Nanobody design against a bacterial CENP-V/GFA domain-containing protein

Target sequence, possibly one domain of the full protein: MSESSIHGGCLCGAVTFEVEPPFKLMAHCHCSRCRKGTGTGHATNLAVDAGQLRWLSGEEAITRYELPTAKSFGKWFCSHCGCPVPRLRRGGKIMIVPAGSLDTAPPMSPTDHIFWGSRAPWGCASGGLPTHDEYPASW

Starting nanobody (VHH): QVQLQESGGGLVQAGGSLRLSCAVSGITISRNFTYWYRQAPGKQRELVAIISDRGITEYADSAKGRFTISRDNTKNTVYLQMDNLKPEDTAVYYCNADTLSSGYWGQGTQVTVSS

Co-folded model of the target and the binder:
């Protein structure tokens, strides 16, 4: 597995960031909020410690939305192009990184489907992965 | 060094009011999201109120209509005005601030509402 940092950014290039190793958690989330937040059948995210992410440029272009009725859901996006960027999970210890915002593939694949019971009936999902009603207990 | 210091908790009778304060140093509250949480004995910590970096406020259902989050940017302080308090509001109340890169927590202040 590569232990080098991975760069990412929004579509227009205004927001850029770097994620340092280790890369230990990557999952598909099928909850309704992730579906609305992405406009797709699920979100595919990495979860890293907050200290592993560094903003390289464009912090002033980040707009943040936090959903008050959720325990921890927000949508952080570039104000210019609307693309999702990494967000700090409530509690401030974990950064959620949209896998699609990375410029190169992380040295891992998703390991789990979470919030599976909320999945879109039209969605496609990788087979052979464990499914969970919410989070795996081991997390 | 970032510090959040809650104050204003105490014992109050049902129907009463309290105002909690969270004095913040090391970060600017007008550039960050600030939250009030609470944790009752034997329960998970729950969100009470949010004030965004732009000053937009949101509330959990249990707090709507009774609690008001506000801030004073010149004092770098966030407030929670709690009115019409009920015994079920008894909890330790925590101030939390999230920057773009990290979250910070106060140590909490106890609120006890007697019947």
């Amino acid at each position: 597995m590569s232990e080098s940092s991975i760069h990412g950014g929004c579509l227009c290039g205004a927001v850029t960031f770097e994620v340092e190793p280790p890369f230990k958690l990557m999952a598909h989330c099928h909850c309704s909020r992730c579906r609305k937040g992405t406009g797709t059948g699920h979100a595919t995210n990495l979860a890293v410690d907050a200290g592993q992410l560094r903003w390289l440029s464009g912090e002033e272009a980040i707009t943040r939305y936090e959903l008050p009725t959720a325990k921890s859901f927000g949508k952080w996006f570039c104000s210019h192009c609307g693309c999702p960027v990494p967000r700090l999970r409530r509690g401030g210890k974990i950064m959620i990184v949209p896998a699609g915002s990375l410029d190169t593939a992380p040295p891992m694949s998703p390991t789990d489907h979470i919030f599976w019971g909320s999945r879109a009936p039209w969605g496609c999902a990788s087979g052979g992965l464990p499914t969970h009603d919410e989070y795996p207990a081991s997390w | 060094q970032v510090q959040l210091q809650e104050s204003g908790g105490g014992l109050v009778q049902a129907g009463g009011s309290l105002r909690l304060s969270c004095a913040v140093s090391g970060i600017t509250i007008s550039r960050n999201f600030t939250y009030w949480y609470r944790q009752a004995p034997g329960k998970q910590r729950e969100l009470v109120a949010i004030i965004s970096d732009r000053g937009i406020t949101e509330y959990a259902d249990s707090a709507k209509g009774r609690f008001t989050i506000s801030r004073d940017n010149t004092k770098n302080t966030v407030y929670l005005q709690m009115d019409n308090l009920k015994p079920e509001d008894t909890a330790v109340y925590y101030c939390n601030a999230d920057t773009l890169s990290s979250g910070y927590w106060g140590q909490g202040t106890q609120v006890t509402v007697s019947s």

The site comprised target strand residues, including Trp55, Ile62, Arg64, Glu66 and Trp76, helical Glu59, and loops bearing Pro68 and the stretch from Leu88 onward. The nanobody met it with all three CDRs and some framework. Numbering is sequential along each chain, not an antibody scheme. All structures and binding outcomes came from a prediction model, and none was measured. Each candidate carried changes to the binder and was compared with the parent, the best design up to that point.

The first candidate was R31K+D98S. Arg31 in CDR1 and Asp98 in CDR3 each made a backbone hydrogen bond to target Arg64, and Asp98 also lay against target Leu88. The pair was predicted to benefit binding and became the parent. Lys31 only grazed Arg64, while Ser98 kept its backbone bond but left Leu88. Removing a charge beside a leucine may have helped, but neither change was tested alone.

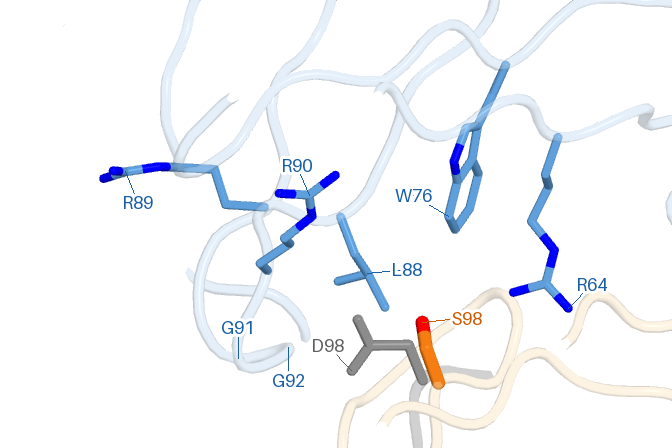
D98S near target Arg64, Trp76 and Leu88, with the old side chain gray, the new one orange and target residues blue. The close-ups each come from a single predicted structure, whose polar contacts are dashed; a bond that most other predictions lack is treated as absent in the text.

N32V+R54F altered Asn32 in CDR1, which brushed target Arg64, and Arg54 in CDR2, which brushed target Thr63. Its computed binding was judged far worse than the parent's. The model could not place the binder reliably. Such light contacts did not explain the loss, though two new hydrophobic side chains may have disturbed the loops.

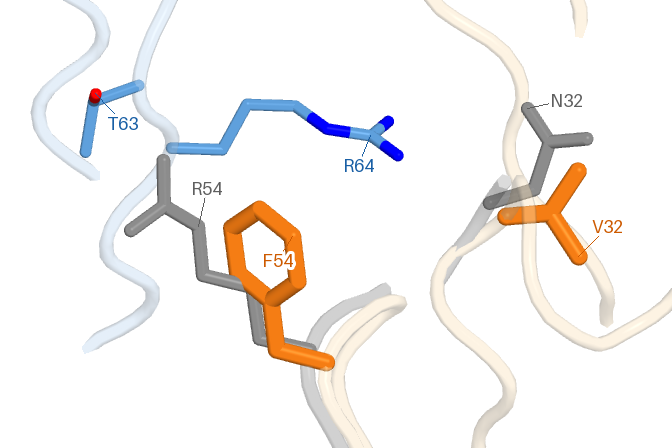
N32V+R54F with target Thr63 and Arg64.

I50F replaced a CDR2 isoleucine that rested on target Pro68. Predicted affinity was raised, and this candidate became the parent. Phe50 covered target Glu66 as well as Pro68. Elsewhere, binder Tyr35 gained a hydrogen bond to Glu66, and binder Asp53 recovered a salt bridge to target Arg64 seen in the starting design. Aromatic rings stack well on proline, and the broader side chain probably filled this surface better.

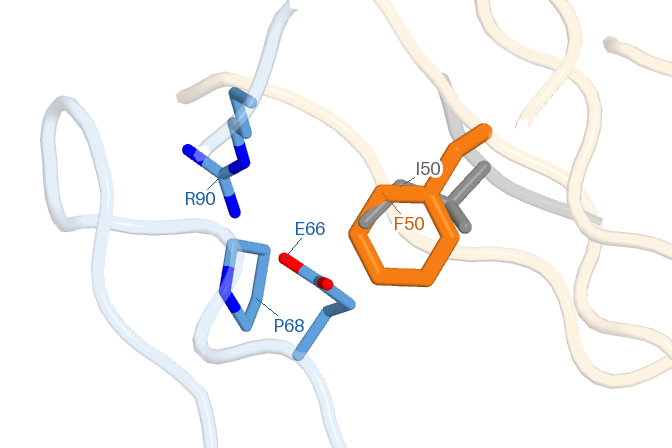
I50F with target Glu66, Pro68 and Arg90.

D53P+S98A changed CDR2's Asp53, salt-bridged to target Arg64, and Ser98, which held the same arginine by a backbone hydrogen bond. The candidate likely ranked below the parent as a binder. Ala98 kept the backbone bond, but Pro53 could not pair with the arginine's charge. The hydrogen bonds from binder Tyr35 to target Glu66 and from binder Thr99 to Arg64 also disappeared. Proline may have reshaped CDR2, or the serine hydroxyl may have steadied CDR3.

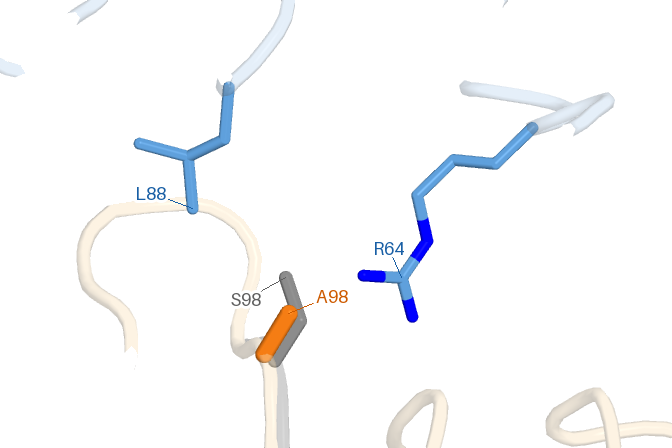
S98A with target Arg64 and Leu88.

T28L changed a CDR1 threonine with no consistent target contact. In the model, this variant bound about as tightly as the parent, which was retained. Leu28 also stayed clear of the target. The salt bridge from binder Asp53 to target Arg64 vanished at no evident cost, suggesting that it was dispensable.

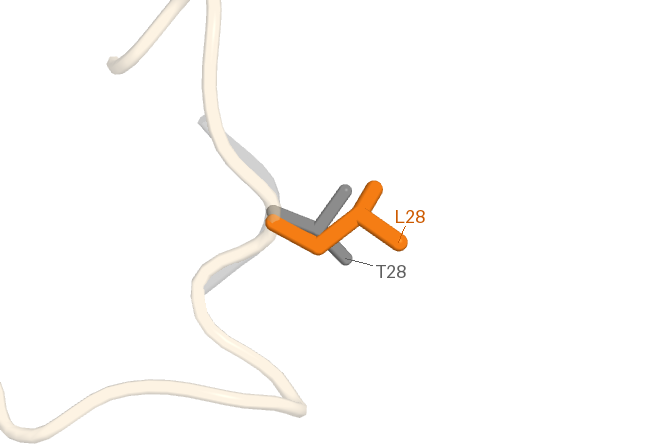
T28L, with no target residue near enough to draw.

L100D replaced a CDR3 leucine that nestled among target Trp55, Glu59, Ile62, Arg64 and Trp76 and made a backbone hydrogen bond to Trp55. Modelled with the target, it was seemingly a far weaker binder, with no dependable binding mode. Aspartate is similar to leucine in shape, but it would bury a charge among tryptophans and isoleucine, close to the like-charged Glu59. The leucine appeared to be a hydrophobic anchor.

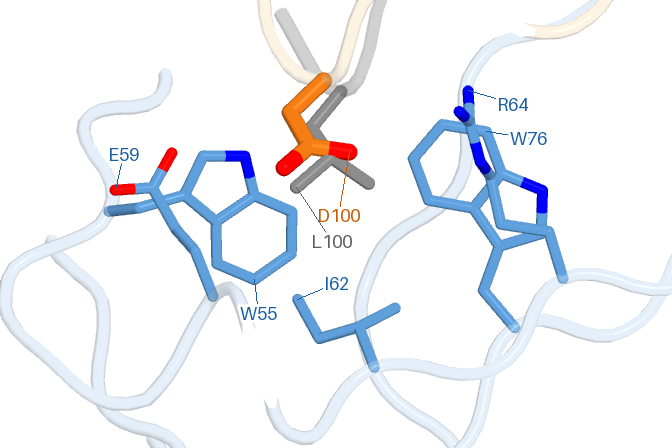
L100D, overlaid on the parent's pose, with target Trp55, Glu59, Ile62, Arg64 and Trp76.

N32S+F33L altered two CDR1 neighbours: Asn32, at the edge of target Arg64, and Phe33, which lay across target Arg64 and Glu66. The pair was predicted to be highly detrimental to binding. Ser32 remained peripheral. Leu33 kept both partners and reached target Trp76, but binder Phe50 came off target Pro68. A branched side chain may have supported the interface less well than a flat ring, although the serine could have contributed.

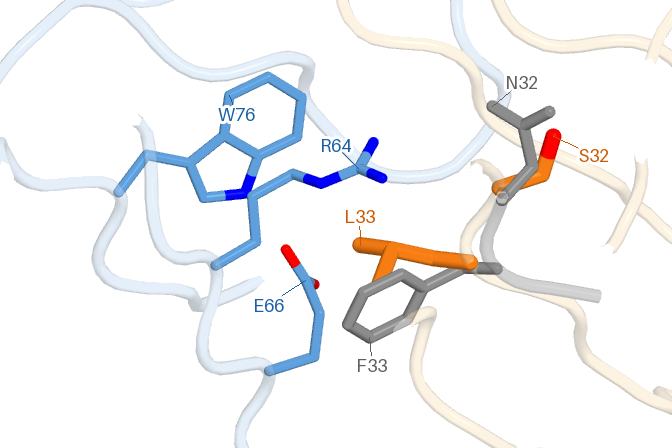
N32S+F33L with target Arg64, Glu66 and Trp76.

R54K+T57P changed two CDR2 residues, Arg54, which now skimmed target Arg64, and Thr57, which had no regular partner. Its computed binding was judged better, and it became the parent. Neither new residue held a steady target contact, and both the bond from binder Tyr35 to target Glu66 and the bridge from binder Asp53 to Arg64 were lost. The contacts did not explain the gain. Stiffening of the loop by proline was one possibility.

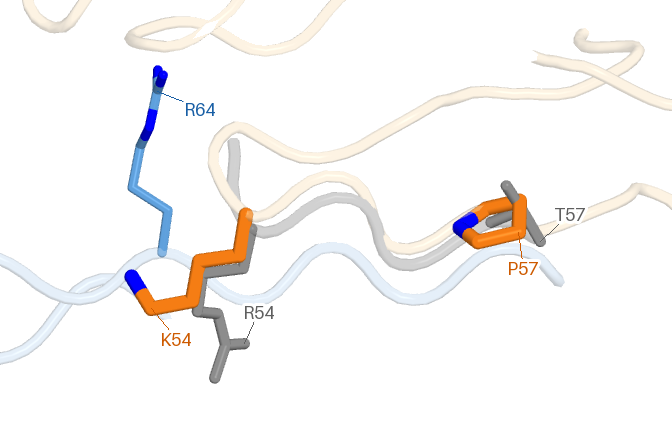
R54K+T57P with target Arg64.

K31I+F50V replaced Lys31, in slight contact with target Arg64, and Phe50, which covered target Glu66 and Pro68. Predicted affinity was sharply lowered. Val50 left Glu66 and scarcely reached Pro68. Ile31 made a backbone hydrogen bond to Arg64, binder Tyr35 leaned on and hydrogen-bonded to Glu66, and binder Asp53 regained its salt bridge, yet these did not compensate. Losing the ring was the likelier cause, given the earlier gain from I50F.

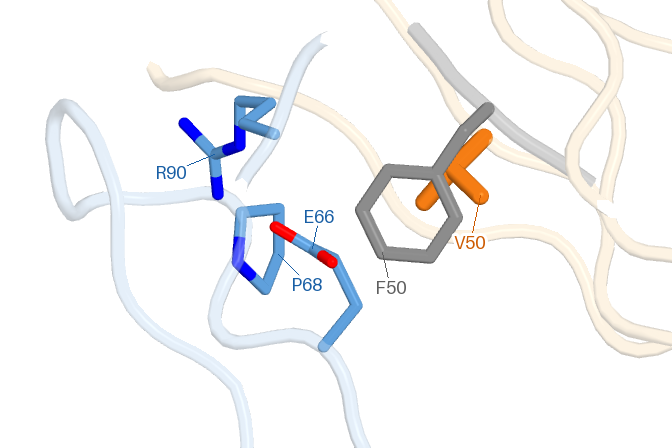
F50V with target Glu66, Pro68 and Arg90.

D53W+T99D changed Asp53, now only brushing target Arg64, and Thr99 in CDR3, which made a backbone hydrogen bond to that arginine. The candidate likely ranked far below the parent as a binder. Trp53 added no real contact. Asp99 only grazed target Arg64, Trp76 and Leu88, and the backbone bonds from binder positions 98 and 99 both disappeared. A charge near these hydrophobic residues may have displaced CDR3, though the bulky tryptophan could also have been responsible.

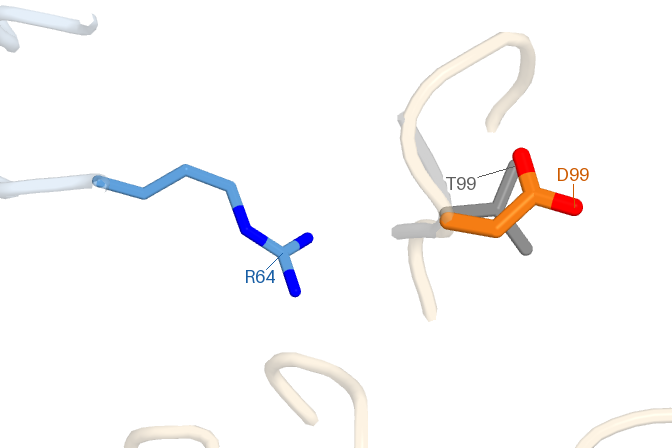
T99D with target Arg64.

F33M+F50H replaced Phe33, lying over target Arg64 and Glu66, and Phe50, lying over target Glu66 and Pro68. The model suggested that this variant bound much less tightly than the parent. Met33 kept both partners. His50 lay against Glu66 and hydrogen-bonded to its backbone, but left Pro68. Binder Tyr35 also settled against Glu66, while binder Gly103 and Trp105 lost their hydrogen bonds to the backbone of target Gly92 and Gly91, respectively. Exchanging the rings for a flexible chain and a smaller, polar ring may have shifted the whole nanobody.

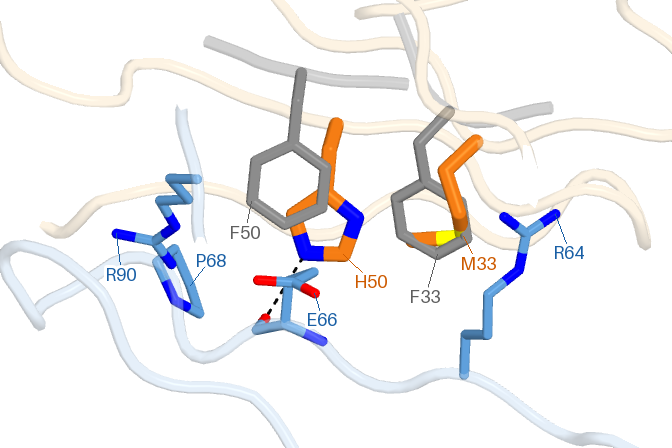
F33M+F50H with target Arg64, Glu66, Pro68 and Arg90.

S102D+G103S altered CDR3's Ser102, lightly touching target Leu88 and Gly92, and Gly103, joined to Gly92 by a hydrogen bond between backbones. In the modelled complex it was seemingly a stronger binder, and it became the parent. Asp102 lay against target Lys93 and formed a salt bridge with it. Ser103 hydrogen-bonded to the Gly92 backbone and added a backbone bond to Lys93. Together they probably gripped this loop better by engaging its lysine, though their shares were not separated.

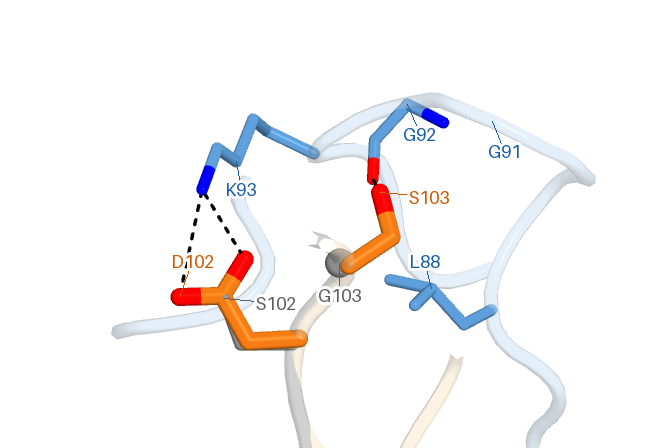
S102D+G103S with target Leu88, Gly91, Gly92 and Lys93.

L100D was tried on this parent, where Leu100 still sat among target Trp55, Glu59, Ile62, Arg64 and Trp76 with its backbone bond to Trp55. The change was predicted to be severely detrimental to binding. Again no reliable complex emerged, so the added hold on target Lys93 apparently could not replace the hydrophobic anchor.

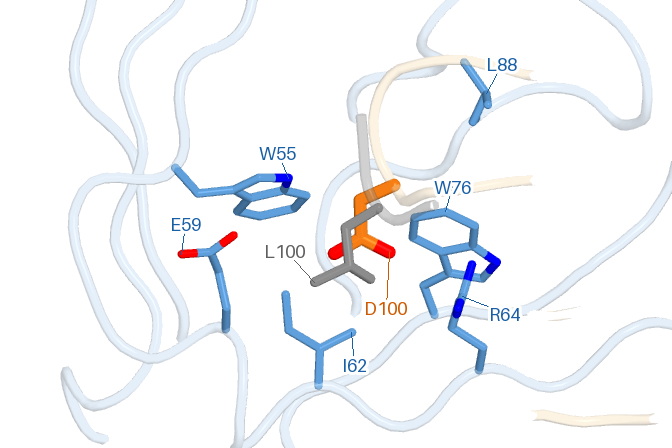
L100D, overlaid on the parent's pose, with target Trp55, Glu59, Ile62, Arg64, Trp76 and Leu88.

D53I+L100Y changed Asp53, at the fringe of target Arg64, and Leu100, in the pocket around target Trp55, Ile62 and Trp76. Its computed binding was judged far worse, and the binder's placement was uncertain. Tyrosine is longer than leucine and ends in a hydroxyl, so the pocket may have been unable to accept its size or polarity. An effect of Ile53 could not be excluded.

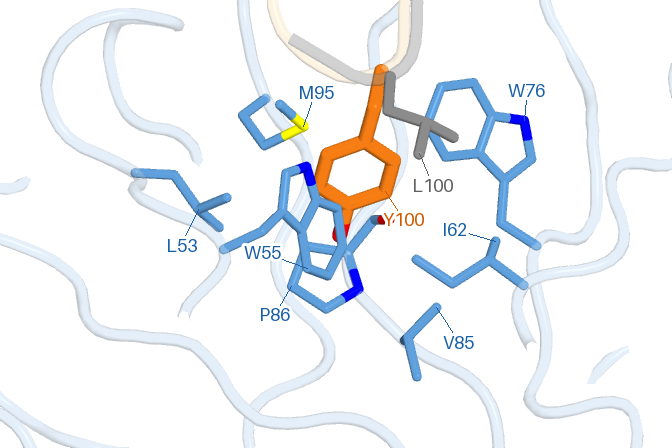
L100Y, overlaid on the parent's pose, with target Leu53, Trp55, Ile62, Trp76 and Met95.

F33S replaced the CDR1 ring that spanned target Arg64 and Glu66. Predicted affinity was greatly lowered. Ser33 lost Glu66 and hardly reached Arg64. This single change showed that the position mattered in the model. Because the leucine and methionine candidates had also fared poorly, albeit with second changes, a broad, flat face seemed to suit these long target side chains best.

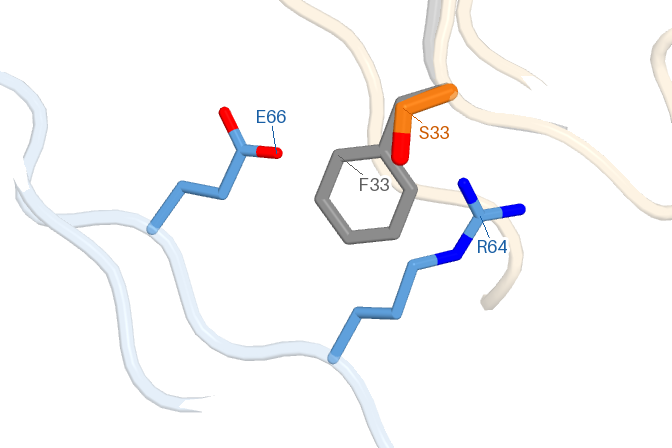
F33S with target Arg64 and Glu66.

Y35K+S103M changed Tyr35 in CDR1, which rested against target Arg90, and Ser103, hydrogen-bonded to target Gly92 and Lys93. The candidate likely ranked far below the parent as a binder, and the model found no convincing arrangement for it. Lysine would bring a positive charge up to Arg90, while methionine would lack the serine hydroxyl and might crowd the glycine-rich loop. Either could have been enough.

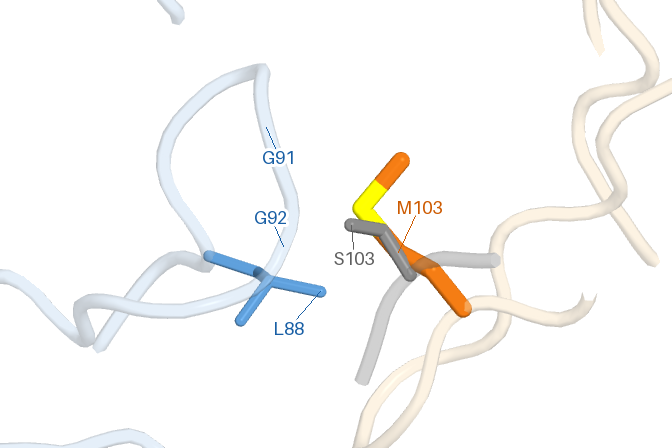
S103M with target Leu88, Gly91 and Gly92.

Y35R+S98F replaced Tyr35, beside target Arg90, and Ser98, with its backbone hydrogen bond to target Arg64. This variant was expected to bind far less tightly than the parent, and its position on the target was unresolved. Arg35 may have repelled Arg90, as suspected for lysine, and Phe98 may have been too large for a place previously held by small residues.

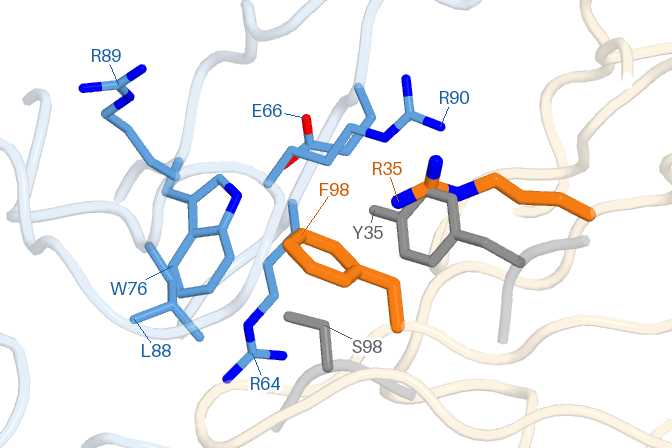
Y35R+S98F with target Arg64, Glu66, Trp76, Leu88 and Arg90.

The best design overall was R31K+I50F+R54K+T57P+D98S+S102D+G103S. It was predicted to bind far better than the starting nanobody, and its interface was modelled with confidence.

Final sequence: QVQLQESGGGLVQAGGSLRLSCAVSGITISKNFTYWYRQAPGKQRELVAFISDKGIPEYADSAKGRFTISRDNTKNTVYLQMDNLKPEDTAVYYCNASTLSDSYWGQGTQVTVSS

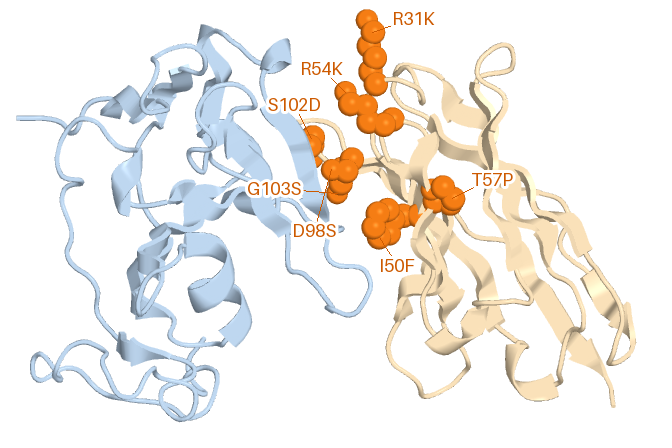
The final complex, with the target pale blue, the binder pale orange and side chains that differ from the start as orange spheres.

The predictions favored a leucine at binder position 100, seated among target Trp55, Ile62 and Trp76, and phenylalanines at 33 and 50 covering target Arg64, Glu66 and Pro68. Binder Leu47 and Glu58 also flanked Pro68, and Tyr35 and Tyr37 lay against target Arg90. Arg64 was held by backbone hydrogen bonds from binder positions 31, 98 and 99, with small, uncharged residues at the latter two. An acid at 102 together with serine at 103 suited target Gly92 and Lys93, next to binder Trp105 on target Gly91. Lys54 with Pro57 was also favored, without direct contact.

The clearest things to avoid, according to the predictions, were a negative charge at 100 and a small polar residue at 33. Paired changes also argued, less firmly, against tyrosine at 100, replacing either phenylalanine, a positive charge at 35, an acid at 99, and bulk at 98 or 103. Extra polar contacts from binder Tyr35 or Asp53 were a poor guide to predicted binding and did not make up for lost aromatic packing.